Engineer: The target is an ASCH domain-containing protein from Oscillospiraceae: MKSVLTSIRPKWCGLIASGKKTIEARKTYPKLPTPFKCYIYCTKDPKLSFWRSKTYAYADDRSHNMYDIRGNGKVIGEFVCDKVDTLFNDSGNLENYMHDILPEILKNTAMCLHEFGAYVGNRGKGKNIYGWHISDVKIYDKPRELRDFGKMRAPQSYMYVEDE

The starting minibinder is: MSEEERKKREWDEFAKRNLREYIELFRERLRENPEAVNSLAGGFDGMERLLSIAYRKMYGRPSPDPEIRELYEEWERLVRRAREKLRRRR

Modelled complex:
């Protein structure tokens, strides 16, 4: 059975771990029926790190505690994507989108307006921005290596892996 | 006030709040890294695109709120100054 390994920056990893981010915005999605499992590869970042403490996880430029484990460059956990829907397409009728729908999108993606706007702004007209709905988040006590998933390099966006 | 007028006012306040917050973010980030000007301008352009779509749908034109125009003009001046300052460095 196939699952997904996806690259996510430390900021978003922290927001997923805290439960504040329940939708991941993406420009495509895997050819898998929902629900499908997603392993989280936390990317490297010059300013922020993902930290795993004893009972919680977070993103910060420094650890909060001496024994917190840094997750950048490793697989820090997993979630189940239970739904994929369209968050944005600028070729459609958007009369109520910006008042009723966009605030909910910003809340659930944990993105501010300019972050979502920048993501949309590079997308060609008539193309979709998808939302991967996040459930059943599990953050590992210790980050795992990419080689544990049979991979030597992180995906630019996502790649298929064998489910355990 | 009609429901439609209330929604338009709410969107104007939302837009002004986000524009002001981004301008302040821009000033802060440039103090730390002047070379970030073009990246930060790209983020603003994306935000402006979403706001522009919303206003076309709600008003059929840009928002009539003069403070929104003033914020866009302030932004343009800030970006122009930051780019000029960066160009003068060697």

Analyst: Every structure and binding outcome here is a prediction, with no experimental measurement behind it.

Engineer: The first mutant is Asn18Leu/Leu40Val/Ile53Gly. Binder Asn18 touches target Leu113, Leu40 has no steady partner, and Ile53 rests against target Phe88 and Leu94. What happens?

Analyst: Predicted binding is greatly reduced, and the binder cannot be placed reliably. Glycine probably strips away hydrophobic packing, though any of the edits could contribute.

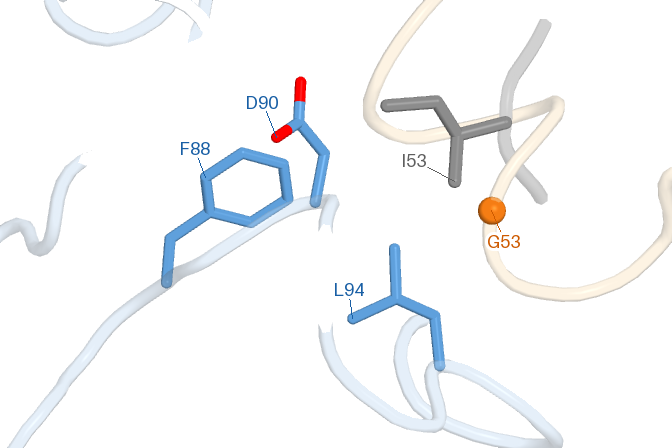
Ile53Gly is shown with the old residue gray, the new orange, and target Phe88, Asp90 and Leu94 blue. Each close-up shows one of several predicted models, with close polar atoms joined by dashes; the text goes by what most predictions agree on, which may be fewer bonds.

Engineer: What about Gly43Leu? The glycine grazes target His114 and Ala118.

Analyst: It is predicted to weaken binding sharply. No dependable pose emerges, perhaps because leucine reaches too far for the available space.

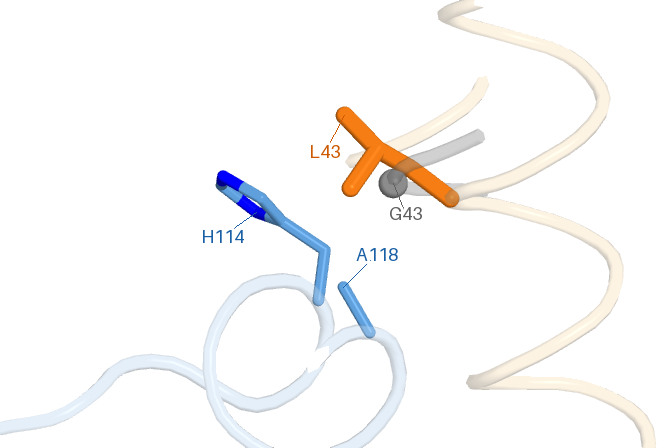
Gly43Leu appears beside target His114 and Ala118.

Engineer: And Glu10Ser/Trp11Gln, in the binder's first helix? The glutamate has no lasting contact, while the tryptophan lies against target Met98 and His99 and hydrogen-bonds to the Met98 backbone.

Analyst: Predicted binding is reduced, and the placement becomes uncertain. Polar glutamine may be a poor substitute for an aromatic ring against methionine.

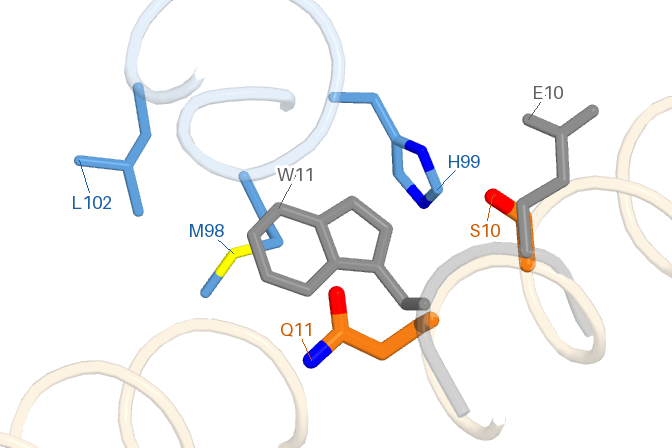
Glu10Ser/Trp11Gln is drawn with target Met98, His99 and Leu102.

Engineer: Gly42Ile/Lys57Asn changes the second helix, where the glycine has no steady partner and the lysine leans on target Glu95. How does it fare?

Analyst: Predicted binding is improved, making this the running best. Ile42 meets target Ala118, and Asn57 hydrogen-bonds to the target backbone at Glu95 and Asn96. Binder Lys7 also gains a salt bridge to target Asp100. Added packing and hydrogen bonding could both help.

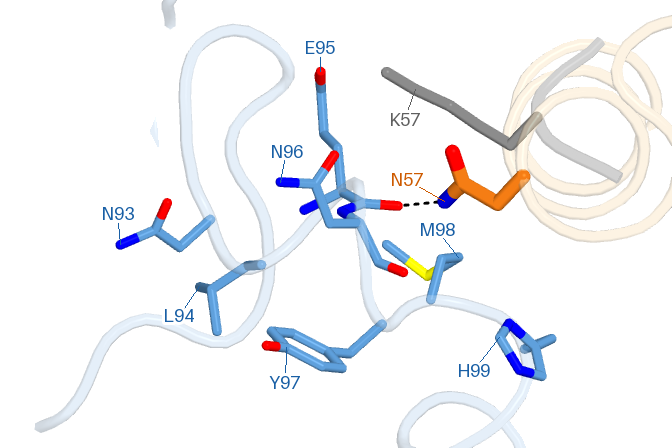
Lys57Asn is shown with target Asn93 through His99.

Engineer: From there, Gly46Leu/Asn57Leu? The glycine skims target Gly117 and Gly121, and the asparagine makes those backbone bonds.

Analyst: Predicted binding is greatly reduced, with no trustworthy pose. Leucine's side chain cannot hydrogen-bond at 57, and at 46 it may crowd the target helix.

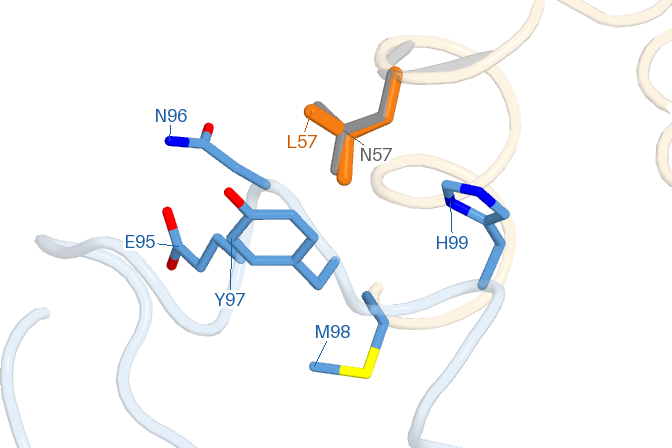
Asn57Leu is overlaid on the earlier pose beside target Glu95 through His99.

Engineer: What does Asn18Asp/Leu25Gln do? The asparagine contacts target Leu113, and the leucine just reaches target His114.

Analyst: It is predicted to weaken binding severely, leaving the placement unresolved. A charge beside the target's leucine could be costly, as could a less hydrophobic position 25.

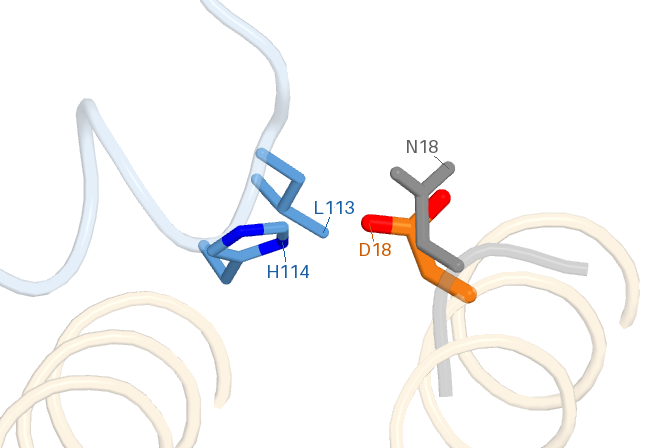
Asn18Asp appears with target Leu113 and His114.

Engineer: And Gly43Pro? That glycine now brushes target His114, Gly117 and Ala118.

Analyst: This edit is predicted to strengthen binding and joins the running best. Pro43 nestles against target His114 and Ala118, and binder Ile42 reaches target Gly121, although the salt bridge to target Asp100 disappears. Proline's compact ring seems to fit where the longer leucine does not.

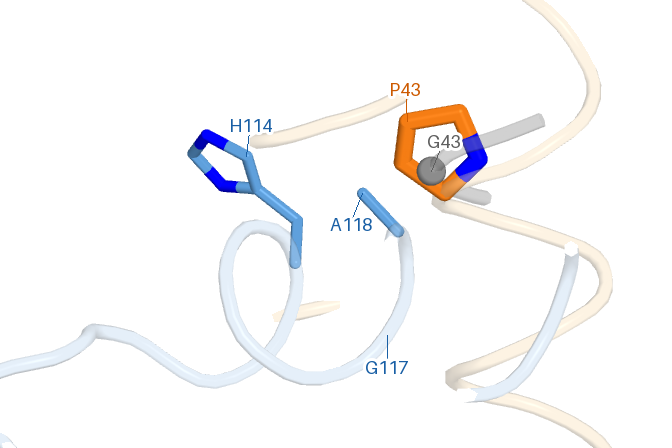
Gly43Pro is drawn beside target His114, Gly117 and Ala118.

Engineer: Next is Lys7Arg/Arg61Gly. The lysine touches target His99, while the arginine sits in a binder loop without steady target contact.

Analyst: Predicted binding is improved, and both edits carry forward. Arg7 forms a salt bridge with target Asp100, while Gly61 stays unengaged. Charge pairing is a plausible cause, but the loop edit may matter too.

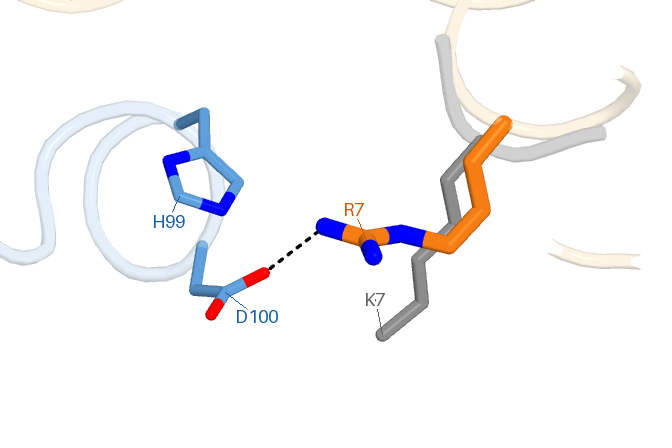
Lys7Arg is shown with target His99 and Asp100.

Engineer: How about Phe14Trp/Gly46Leu? The phenylalanine lies against target Leu106 and Leu113, and the glycine grazes target Gly117, Val120 and Gly121.

Analyst: Predicted binding is sharply reduced, and no reliable arrangement appears. Both mutants containing Leu46 fare badly, suggesting crowding there, though the larger ring at 14 could also interfere.

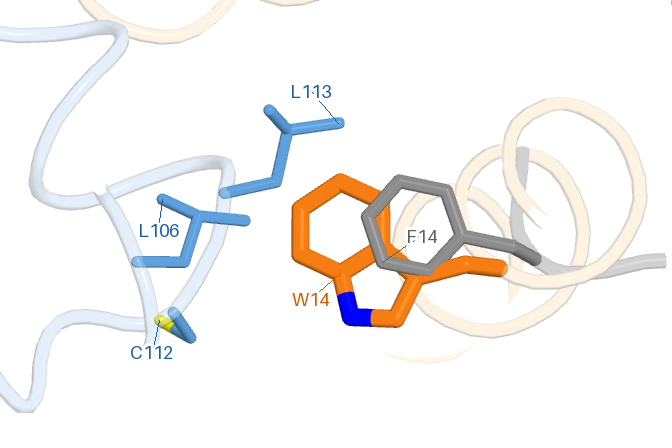
Phe14Trp is overlaid on the earlier pose with target Leu106, Cys112 and Leu113.

Engineer: And Lys8Arg/Trp11Phe/Ala54Gly? The lysine has no steady partner, the tryptophan now touches target His99 and Leu102, and the alanine meets target Met98 and His99.

Analyst: Together they are predicted to strengthen binding, giving a new running best. Phe11 settles against target Met98, which Gly54 only brushes, and Arg8 makes no lasting contact. Smaller residues may accommodate the methionine better, but no single edit can take the credit.

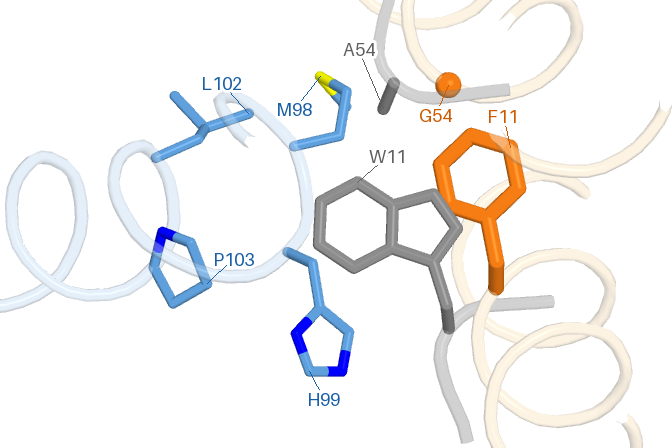
Trp11Phe/Ala54Gly appears with target Met98, His99, Leu102 and Pro103.

Engineer: What of Asp45Glu/Leu50Lys? The aspartate skims target Gly121, and the leucine sits among target Phe88, Met98, Phe116 and Val120.

Analyst: Predicted binding is greatly reduced, without a credible pose. Burying lysine's charge in that hydrophobic patch is the likeliest problem.

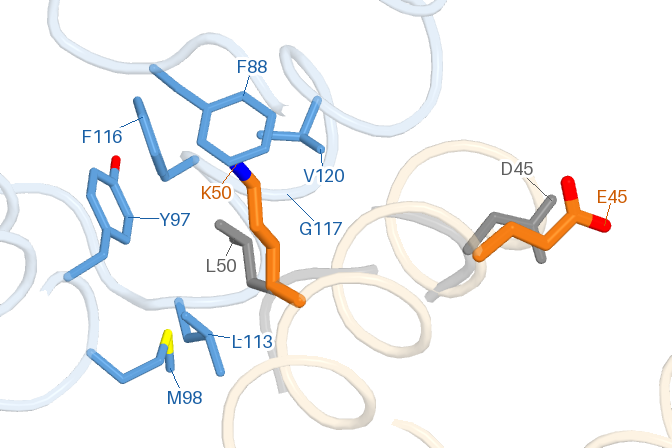
Asp45Glu/Leu50Lys is overlaid on the earlier pose with target Phe88, Met98, Phe116 and Val120.

Engineer: Then Phe14Ile/Ile42Val? The phenylalanine contacts target Leu113, and the isoleucine covers target Ala118, Gly121 and Asn122.

Analyst: Predicted binding is essentially unchanged, so the running best stays. Val42 keeps the same partners, while Ile14 has no steady contact. New interactions may compensate: binder Glu32 pairs with target Lys47, and binder Met58 touches target His99.

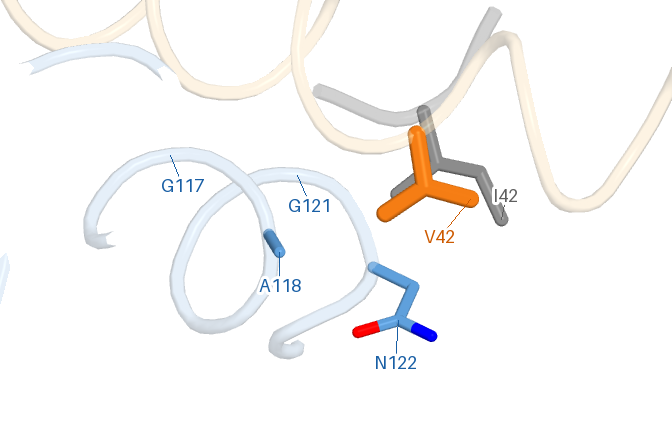
Ile42Val is drawn with target Ala118, Gly121 and Asn122.

Engineer: How does Tyr22His/Glu32Gln fare? The tyrosine rests on target His114, and the glutamate has no steady partner in the running best.

Analyst: It is predicted to weaken binding greatly. His22 still touches target His114 and Gln32 remains unengaged, but binder Ile42, Met47 and Ile53 lose contact with target Ala118, His114 and Met98, respectively. The second helix may shift, though the contacts do not explain why.

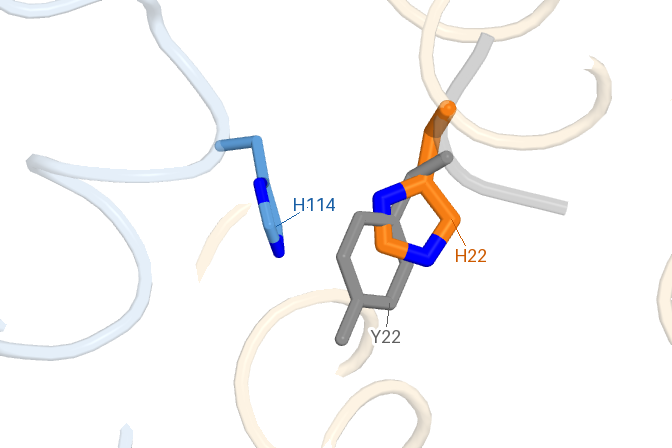
Tyr22His is shown beside target His114.

Engineer: And Leu50Tyr/Leu51Val? Leu50 occupies the hydrophobic patch around target Phe116, and Leu51 touches target Leu113.

Analyst: Predicted binding is severely reduced, and the binder finds no convincing position. Tyrosine may be too large or polar for the patch, and valine may fall short of target Leu113.

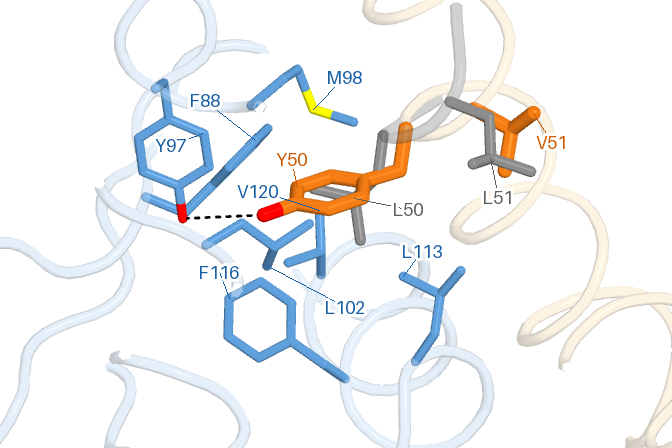
Leu50Tyr/Leu51Val appears with target Phe88, Met98, Leu113 and Phe116.

Engineer: What about Leu25His/Gly46His/Leu51Lys? Leu25 grazes target His114, Gly46 skims target Gly117, Val120 and Gly121, and Leu51 meets target Leu113.

Analyst: These are predicted to weaken binding sharply, with no dependable pose. Bulk at 46 and charge at 51 are both plausible causes.

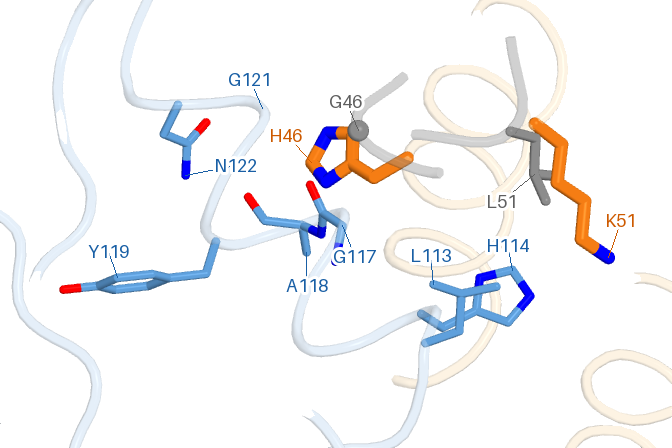
Gly46His/Leu51Lys is drawn with target Leu113, His114, Gly117 and Gly121.

Engineer: And Ile42Pro, replacing the isoleucine against target Ala118, Gly121 and Asn122?

Analyst: Predicted binding is reduced. Pro42 holds none of those contacts, and neighboring Pro43 loses target His114. Since valine keeps the contacts, proline's constrained backbone may matter more than its size.

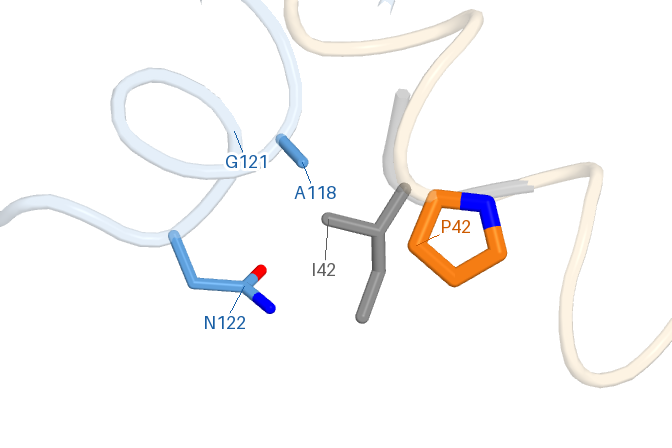
Ile42Pro is shown with target Ala118, Gly121 and Asn122.

Engineer: What happens with Arg7Lys/Phe11Trp/Phe26His? Arg7 now touches and hydrogen-bonds to target His99, Phe11 contacts target Met98, and Phe26 has no steady target partner.

Analyst: This mutant is predicted to weaken binding. Lys7 and Trp11 keep those partners, but the hydrogen bond goes. That loss may contribute, or His26, still away from the interface, may disturb the binder's own packing.

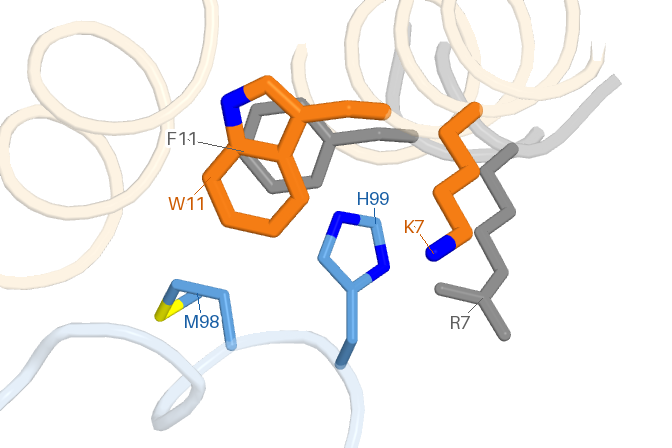
Arg7Lys/Phe11Trp appears beside target Met98 and His99.

Engineer: Which design is best overall?

Analyst: The one carrying Lys7Arg/Lys8Arg/Trp11Phe/Gly42Ile/Gly43Pro/Ala54Gly/Lys57Asn/Arg61Gly. Its predicted binding is greatly improved over the start, and its interface is confidently modelled. Its sequence is: MSEEERRRREFDEFAKRNLREYIELFRERLRENPEAVNSLAIPFDGMERLLSIGYRNMYGGPSPDPEIRELYEEWERLVRRAREKLRRRR

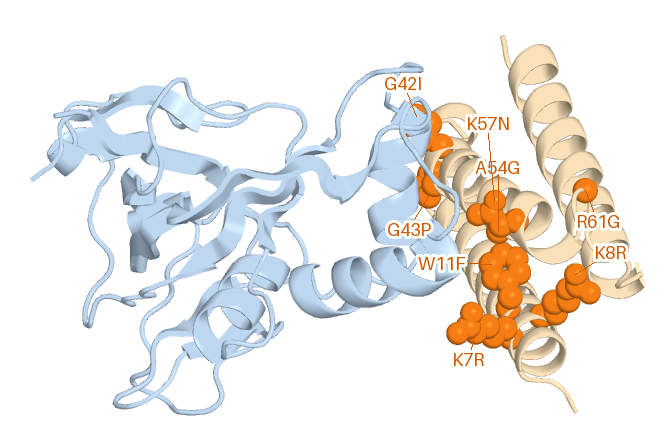
The final complex shows the target pale blue, the binder pale orange, and side chains changed from the start as orange spheres.

Engineer: So what does this target want from a binder?

Analyst: The predictions favor a hydrophobic center, with binder Leu50, Ile53 and aromatic Phe11 covering the patch around target Phe88, Met98 and Phe116. Binder Phe14, Asn18, Tyr22, Met47 and Leu51 surround target Leu113 and His114. Along the target helix from Gly117 to Asn122, they favor isoleucine or perhaps valine at binder position 42, compact proline at 43 and glycine at 46.

Polar side chains complete the modelled interface: binder Arg7 hydrogen-bonds to target His99, binder Arg49 pairs with target Asp90, and binder Asn57 bonds to the target backbone at Leu94 and Glu95.

Single edits argue against proline at 42 and leucine at 43. With less certainty, because the edits come in combination, the predictions also favor avoiding bulk at 46, charge at 18, 50 or 51, tyrosine at 50, glutamine at 11, histidine at 22 and glycine at 53.